User: Which surface does this nanobody cover on its target, a NusB/RsmB/TIM44 domain-containing protein from Massilia?

Target: MMHSRAESDLGRVQSLRLVLYRILFTHEVTDFAGLAQTQASLIRADHDDETLERIAAALAWATNRPNFDYKSLLPYLPHSSARLYDYLCKLARALGVA

Starting nanobody: EVQLVESGGGLVQPGRSLTLSCAASGFSISNQISGWYRQAPGKQRELVAAIQDSRISYADSVKGRFTISRDNAKNSIYLQMNSLRPEDTALYYCAILYIPRVGGVTTDIYDYWGQGTQVTVSS

Predicted complex (target, then binder):
């Protein structure tokens, strides 16, 4: 039972990494609404249905967790965890995860 | 088997230069996201530089002094460190985000880390 939670966290982490690596070189971007729309289109194009379902589930999980340490999920993330949370919320809306 | 091997660290005087190397094996670094982190004793690990193709990012504290580069033929990345300061003393880690494509799609990302090479800048 305890290992089941740890495994769910790992799958969720992997799915969030699949969306966050796309914004590693966005240091100068301050408006995430446009970025999220562009990335949503690219994410739909780049992934099969199974992976998109995993991404959707991870985004749904993230939208209620503003205090999670998102910056720790990947090396080279140029934004604070608070900024990453804002981005993930906008991405979730752009992907129809609501 | 995937390996990242850093080299080039050492003890140098302030104002001198060092070149760090990171040789990757077990996968191609072409089009992958690569770079360097450092960690000084008692401090959090911090980003130094990252590279993907022509896109490069530096920490503010090293801009103008450090240069990251990549050699796809040698499957290696480098960090040229000029005008070294005592504040640059740290364990330097190579890190690579490997993004495999299967049938043109990406389903997973792996981050690989080296064991680190020590740079000590002291009078």
């Amino acid at each position: 039972m305890m290992h089941s939670r740890a495994e769910s966290d790992l799958g969720r982490v992997q799915s969030l990494r699949l969306v966050l690596y796309r914004i590693l070189f966005t240091h100068e971007v301050t408006d995430f609404a446009g970025l999220a729309q562009t990335q949503a289109s690219l994410i739909r194009a780049d992934h099969d249905d199974e992976t998109l379902e995993r991404i959707a589930a991870a985004l749904a999980w993230a939208t209620n967790r503003p205090n999670f340490d998102y910056k720790s999920l990947l090396p080279y993330l140029p934004h604070s965890s608070a900024r990453l949370y804002d981005y993930l919320c906008k991405l979730a809306r752009a992907l129809g995860v609501a | 088997e995937v390996q990242l091997v850093e080299s080039g660290g050492g003890l140098v005087q302030p104002g001198r230069s060092l070149t760090l190397s990171c040789a990757a094996s077990g996968f191609s670094i072409s089009n992958q996201i690569s770079g360097w982190y450092r960690q000084a004793p008692g401090k959090q690990r911090e980003l130094v530089a990252a590279i993907q193709d022509s896109r490069i990012s530096y920490a503010d504290s090293v801009k103008g002094r450090f240069t990251i580069s990549r050699d796809n033929a040698k499957n290696s990345i480098y960090l040229q460190m000029n005008s070294l300061r005592p504040e640059d003393t740290a364990l330097y880690y190579c890190a690579i985000l490997y993004i495999p494509r299967v049938g043109g799609v990406t389903t997973d990302i792996y981050d690989y880390w080296g064991q680190g090479t020590q740079v000590t800048v002291s009078s």

Model: It covers a largely hydrophobic patch, formed by helical Leu18 and Tyr21 and loop residues Leu24, Phe25, Leu74, Pro75 and Tyr76, along with the polar Arg17, His47 and Arg54. The binder's CDR1, CDR2 and framework gather around target Phe25 and Tyr76, while CDR3 reaches the helices and His47. Numbering is sequential along each chain and follows no antibody scheme. All structures and binding outcomes here are computed predictions, not measurements.

User: What does S57R do in CDR2?

Model: S57R improves predicted binding, so this variant becomes the parent sequence, the basis for further edits and comparisons. Serine touches only target Phe25. Arginine keeps that contact, extends to His27 and Pro78, and hydrogen-bonds to the Tyr76 backbone. Its length and hydrogen-bond donors probably let it link both target loops.

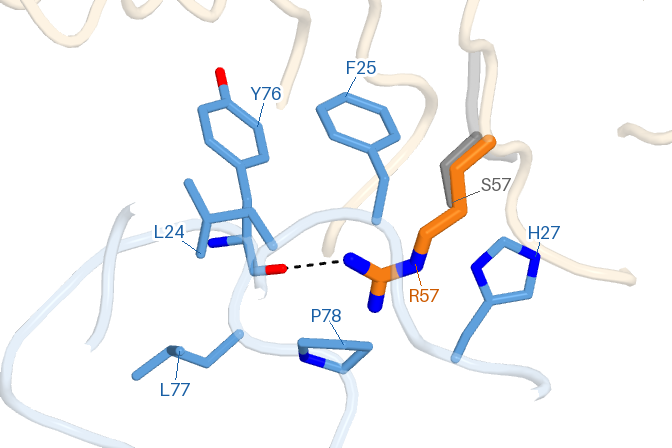
S57R is shown with the old side chain in gray, the new in orange, and target residues including Phe25, His27, Tyr76 and Pro78 in blue. Each close-up shows one of several predicted models, with close polar atoms joined by dashes; only those that persist from model to model count as bonds in the text.

User: How about I109W in CDR3?

Model: I109W underperforms by a wide margin in silico and is dropped. Isoleucine lies against target Arg17, Leu18 and Tyr21, with its backbone hydrogen-bonded to Arg17. Tryptophan retains only the Arg17 packing, and binder Asp111 loses its salt bridge to that residue. The large ring probably fits poorly against the helix and displaces CDR3.

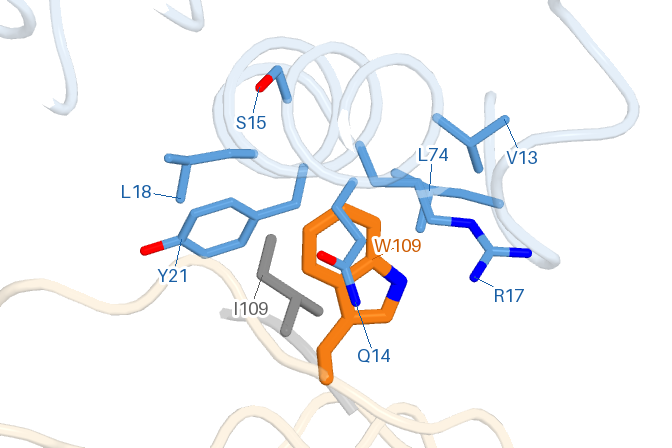
I109W is shown near target Arg17, Leu18 and Tyr21.

User: And R55W in CDR2?

Model: With R55W, predicted binding is essentially unchanged, so Arg55 stays. Either side chain rests on target Phe25, and the aromatic ring finds no additional partner. Binder Arg57 meanwhile slips off Phe25.

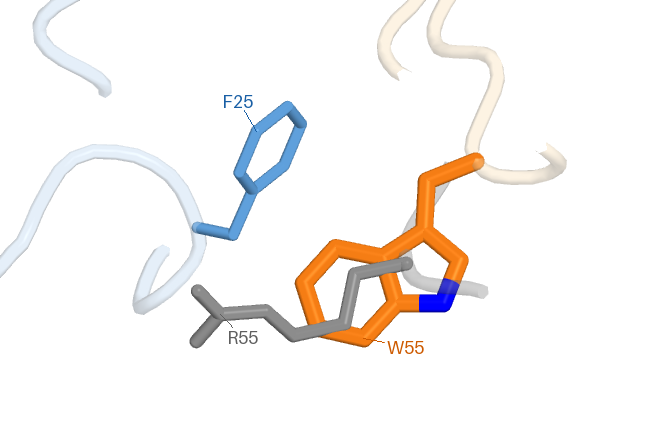
R55W is shown beside target Phe25.

User: What happens with R57K+L97K?

Model: R57K+L97K is expected to reduce affinity sharply and is discarded. In the parent sequence, Arg57 links the target loops, while Leu97 in CDR3 sits against target Leu74, Pro75 and Tyr76. The variant cannot be placed reliably, so its contacts are unknown. A charge on that hydrophobic surface could be costly, but this round cannot separate the edits.

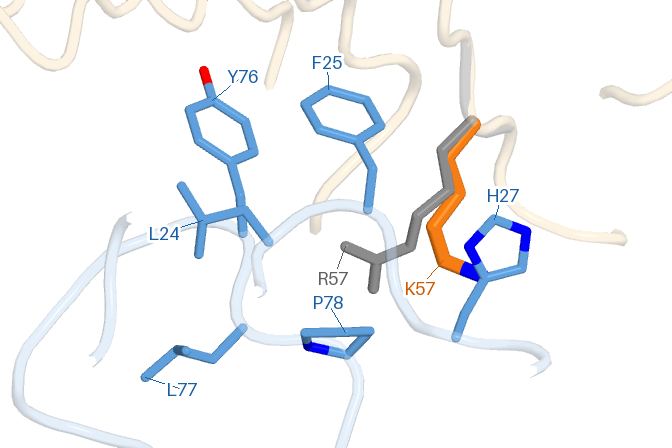
R57K is shown near target Phe25, His27, Tyr76 and Pro78, with the variant laid onto the earlier design's pose.

User: What about I51L in CDR2?

Model: I51L makes no appreciable difference in silico and is not kept. Both isomers only graze target Phe25, so reshaping this side chain probably matters little to the interface.

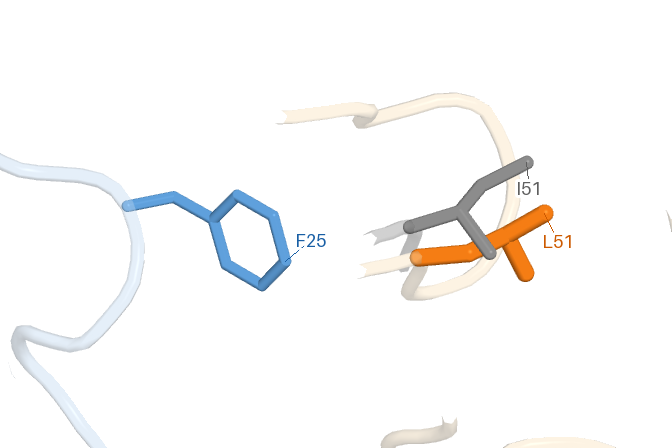
I51L appears next to target Phe25.

User: How does I99Y fare in CDR3?

Model: Predicted binding stays about level with I99Y, and the parent sequence stands. Tyrosine leans on target Tyr21 as isoleucine does, with no evident benefit from pairing aromatic rings. Elsewhere, losses include the backbone hydrogen bond from binder Thr106 to target His47.

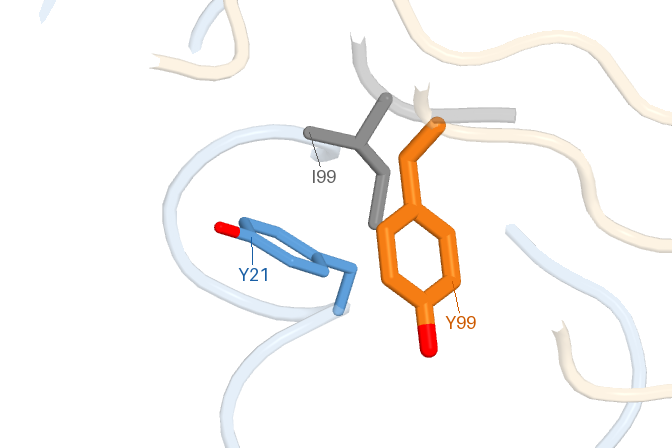
I99Y is drawn with target Tyr21.

User: What comes of S34I+D111F?

Model: S34I+D111F roughly matches the parent sequence in silico, and neither edit is retained. In CDR1, Ser34 skims target Tyr76, whereas isoleucine has no consistent partner. In CDR3, phenylalanine keeps Asp111's contact with target Pro75 but gives up the Arg17 salt bridge. Binder Arg101 gains one with target Asp46, so gains and losses may cancel.

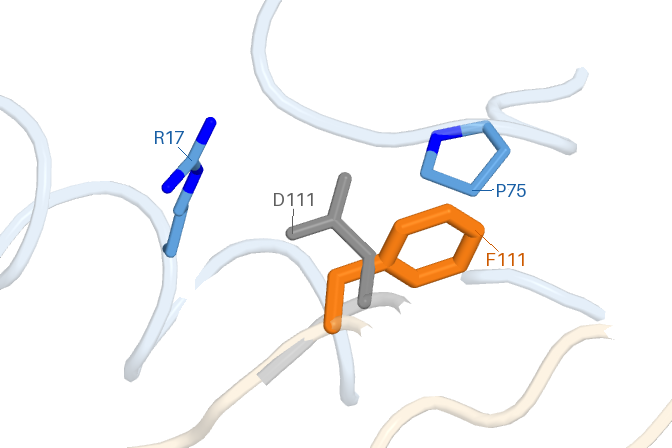
D111F is shown with target Arg17 and Pro75.

User: And I33V+I99L?

Model: I33V+I99L outperforms the parent sequence in silico and replaces it. In CDR1, valine keeps isoleucine's contacts with target Leu24, Phe25 and Tyr76 and adds Tyr21, which binder position 99 still touches as leucine. Binder Gln52 now hydrogen-bonds to that tyrosine and Leu97 packs against it, while binder Asp108 bonds to target Gln14. The reshaped side chains may let the binder settle more closely around Tyr21, though neither edit can be credited alone.

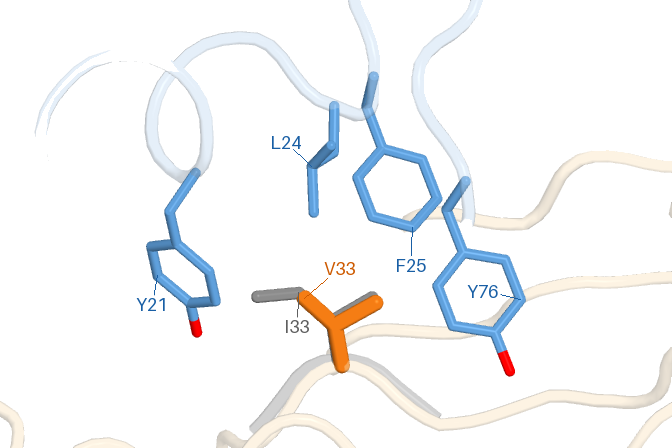
I33V is shown among target Tyr21, Leu24, Phe25 and Tyr76.

User: What does D111W do?

Model: Predicted binding is reduced with D111W, so aspartate stays. Tryptophan touches target Leu74 as well as Pro75 but forfeits the Arg17 salt bridge, and the added packing apparently does not repay that loss. Phenylalanine is tolerated here, but alongside S34I on an earlier parent sequence, where other contacts may compensate.

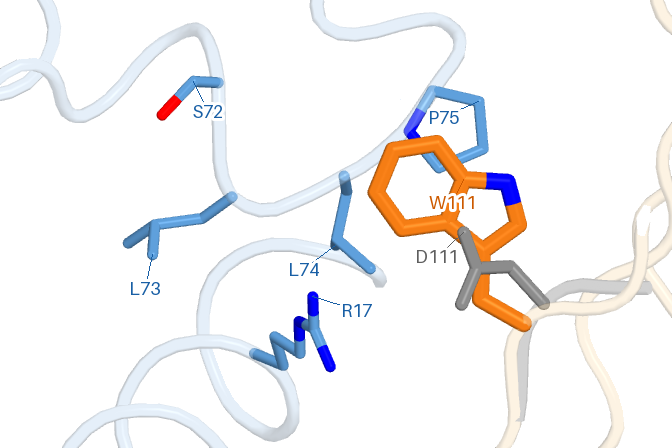
D111W appears near target Arg17, Leu74 and Pro75.

User: What about its neighbor, Y110R?

Model: Y110R leaves expected affinity much the same and is set aside. Tyrosine and arginine both merely brush target Arg17, which may explain why adding a like charge has no clear cost.

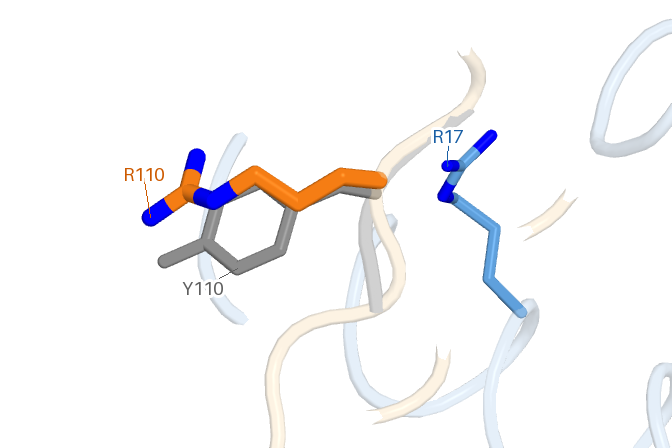
Y110R is drawn beside target Arg17.

User: How does T107W do in CDR3?

Model: T107W is about neutral in silico and is not adopted. The threonine's backbone hydrogen bond to target Arg54 gives way to tryptophan packing on the same residue. Aromatic rings often sit well against arginine, so this may be an even trade.

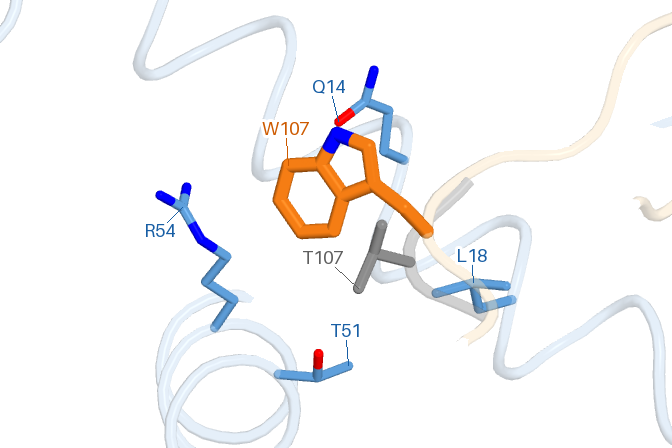
T107W is shown with target Gln14, Leu18, Thr51 and Arg54.

User: What is the effect of V33I+R57S?

Model: V33I+R57S greatly reduces predicted binding, so Val33 and Arg57 remain. Isoleucine touches the same target residues as valine, but serine keeps only Phe25, losing His27, Pro78 and the hydrogen bonds to the Leu24 and Tyr76 backbones. Binder Gln52 and Leu97 also let go of target Tyr21. The first round suggests that losing arginine contributes, although each edit's share is unresolved.

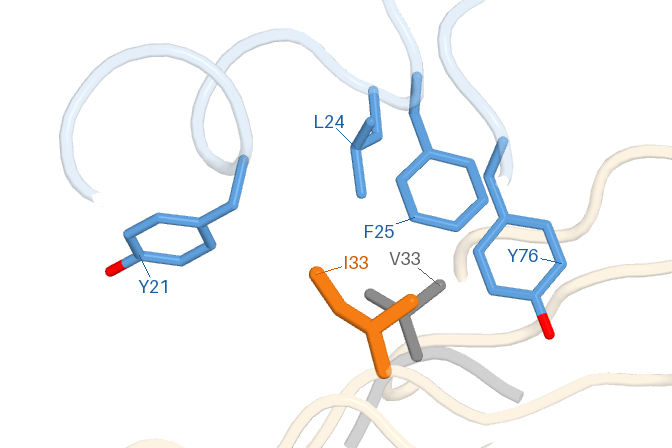
V33I appears among target Tyr21, Leu24, Phe25 and Tyr76.

User: And D111Y?

Model: D111Y underperforms in silico and is dropped. Tyrosine preserves the contact with target Pro75 but cannot form the Arg17 salt bridge, and binder Leu97 loses target Leu74. As with tryptophan, the likely lesson is that this parent sequence benefits more from the charge pair than from a ring.

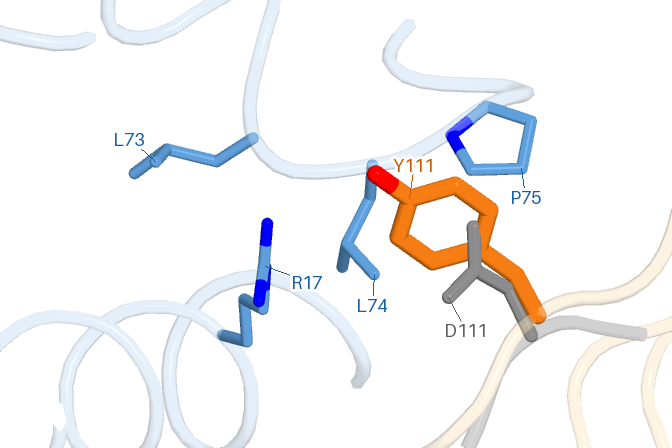
D111Y is drawn near target Arg17, Leu74 and Pro75.

User: What happens with V105K in CDR3?

Model: V105K is expected to enhance affinity and joins the parent sequence. Valine hardly reaches target Asp48, whereas lysine lies along Asp46 and His47 and hydrogen-bonds to the Ala45 backbone. Target Asp46 also gains a salt bridge with binder Arg101 and hydrogen bonds with binder Thr106. A long, positive side chain plausibly suits this acidic loop and draws its neighbors in.

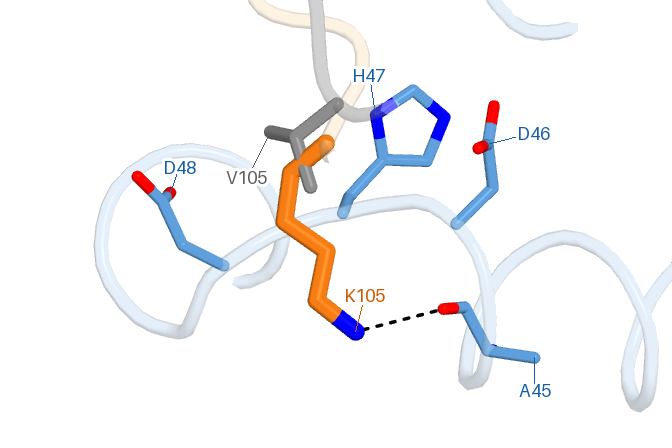
V105K is shown beside target Ala45, Asp46, His47 and Asp48.

User: How about D108S, also in CDR3?

Model: D108S lowers predicted binding and is not kept. Aspartate hydrogen-bonds to target Gln14, while serine only skims Gln14 and Leu18, and binder Thr106 loses its side-chain bond to target Asp46. Serine is probably too short to hold this stretch against the helix.

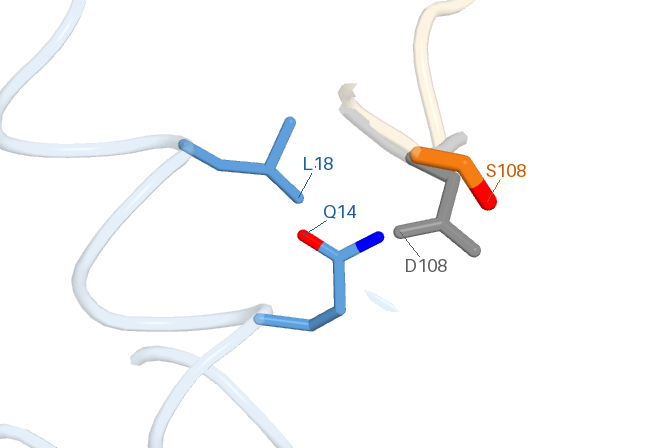
D108S appears with target Gln14 and Leu18.

User: What does Q52L do in CDR2?

Model: Expected affinity barely moves with Q52L, so glutamine stays. Leucine still covers target Phe25 but cannot hydrogen-bond to Tyr21, while binder Ile109 picks up target Leu74. That hydrogen bond seems dispensable here.

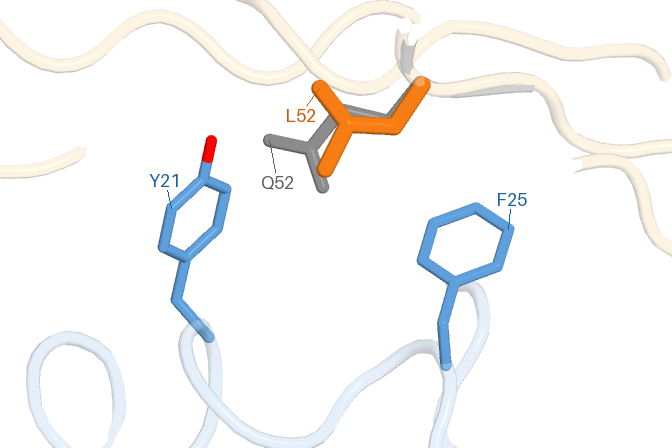
Q52L is drawn with target Tyr21 and Phe25.

User: And the combination Q52L+L97R?

Model: Q52L+L97R underperforms in silico and is discarded. Leu52 again lacks the bond to target Tyr21, and Arg97 keeps Tyr21 but loses leucine's contacts with target Leu74 and Pro75. Binder Tyr37 and Ala95 also lose their hydrogen bonds with target Tyr76. Since Q52L alone is neutral, L97R is the likely cause, perhaps because a charge suits this nonpolar patch poorly. That also fits the round containing L97K.

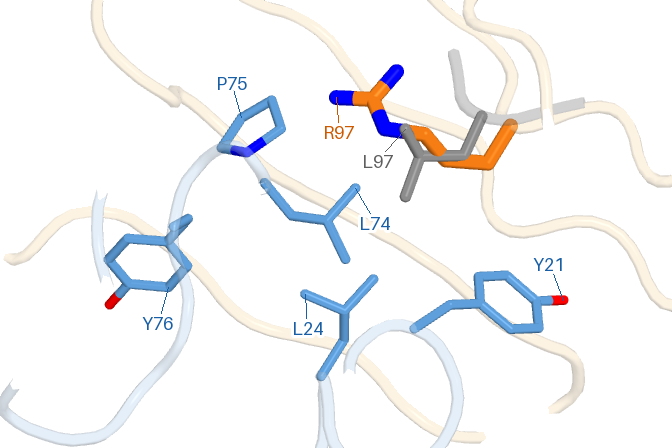
L97R is shown near target Tyr21, Leu74, Pro75 and Tyr76.

User: What about G35L in CDR1?

Model: Predicted binding is effectively unchanged by G35L, and glycine is retained. Its backbone hydrogen bond to target Tyr76 is replaced by leucine packing there, while binder Val33 loses target Leu24, Phe25 and Tyr76. The added bulk seems to make contact at a neighbor's expense.

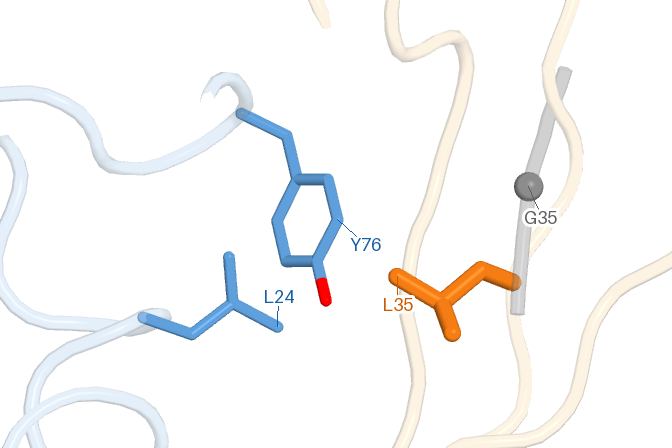
G35L appears beside target Leu24 and Tyr76.

User: Which design comes out best, and what does this target want from a binder?

Model: The best carries I33V+S57R+I99L+V105K and far outperforms the starting nanobody in silico, with a confidently modelled interface.

Final sequence: EVQLVESGGGLVQPGRSLTLSCAASGFSISNQVSGWYRQAPGKQRELVAAIQDSRIRYADSVKGRFTISRDNAKNSIYLQMNSLRPEDTALYYCAILYLPRVGGKTTDIYDYWGQGTQVTVSS

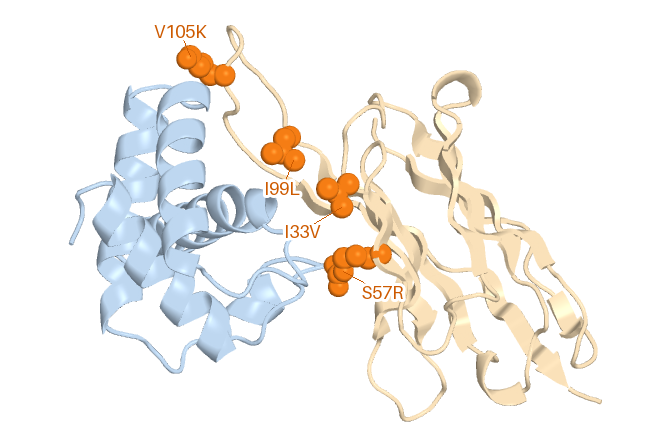
The whole complex is shown with the target in pale blue, the binder in pale orange and the side chains that differ from the start as orange spheres.

The predictions favor moderately sized aliphatic side chains on the target's hydrophobic surface: binder Val33, Leu97, Leu99 and Ile109 surround target Tyr21, with Leu97 also covering Leu74 and Pro75. Binder Tyr37, Leu47, Ala50 and Ala95 enclose target Tyr76, though no edit tests them.

Around that core, they favor polar side chains with the reach and charge to meet a partner. These are binder Arg57 for the backbones of target Leu24 and Tyr76, Lys105 for the target's acidic Asp46 loop, Asp108 for target Gln14, and Asp111 for target Arg17.

The substitutions tried at binder positions 35, 51, 52, 55, 107 and 110 offer no clear computed gain. The predictions argue against tryptophan at 109, a positive charge at 97, shortening 57 or 108 to serine, and trading the salt bridge at 111 for tryptophan or tyrosine.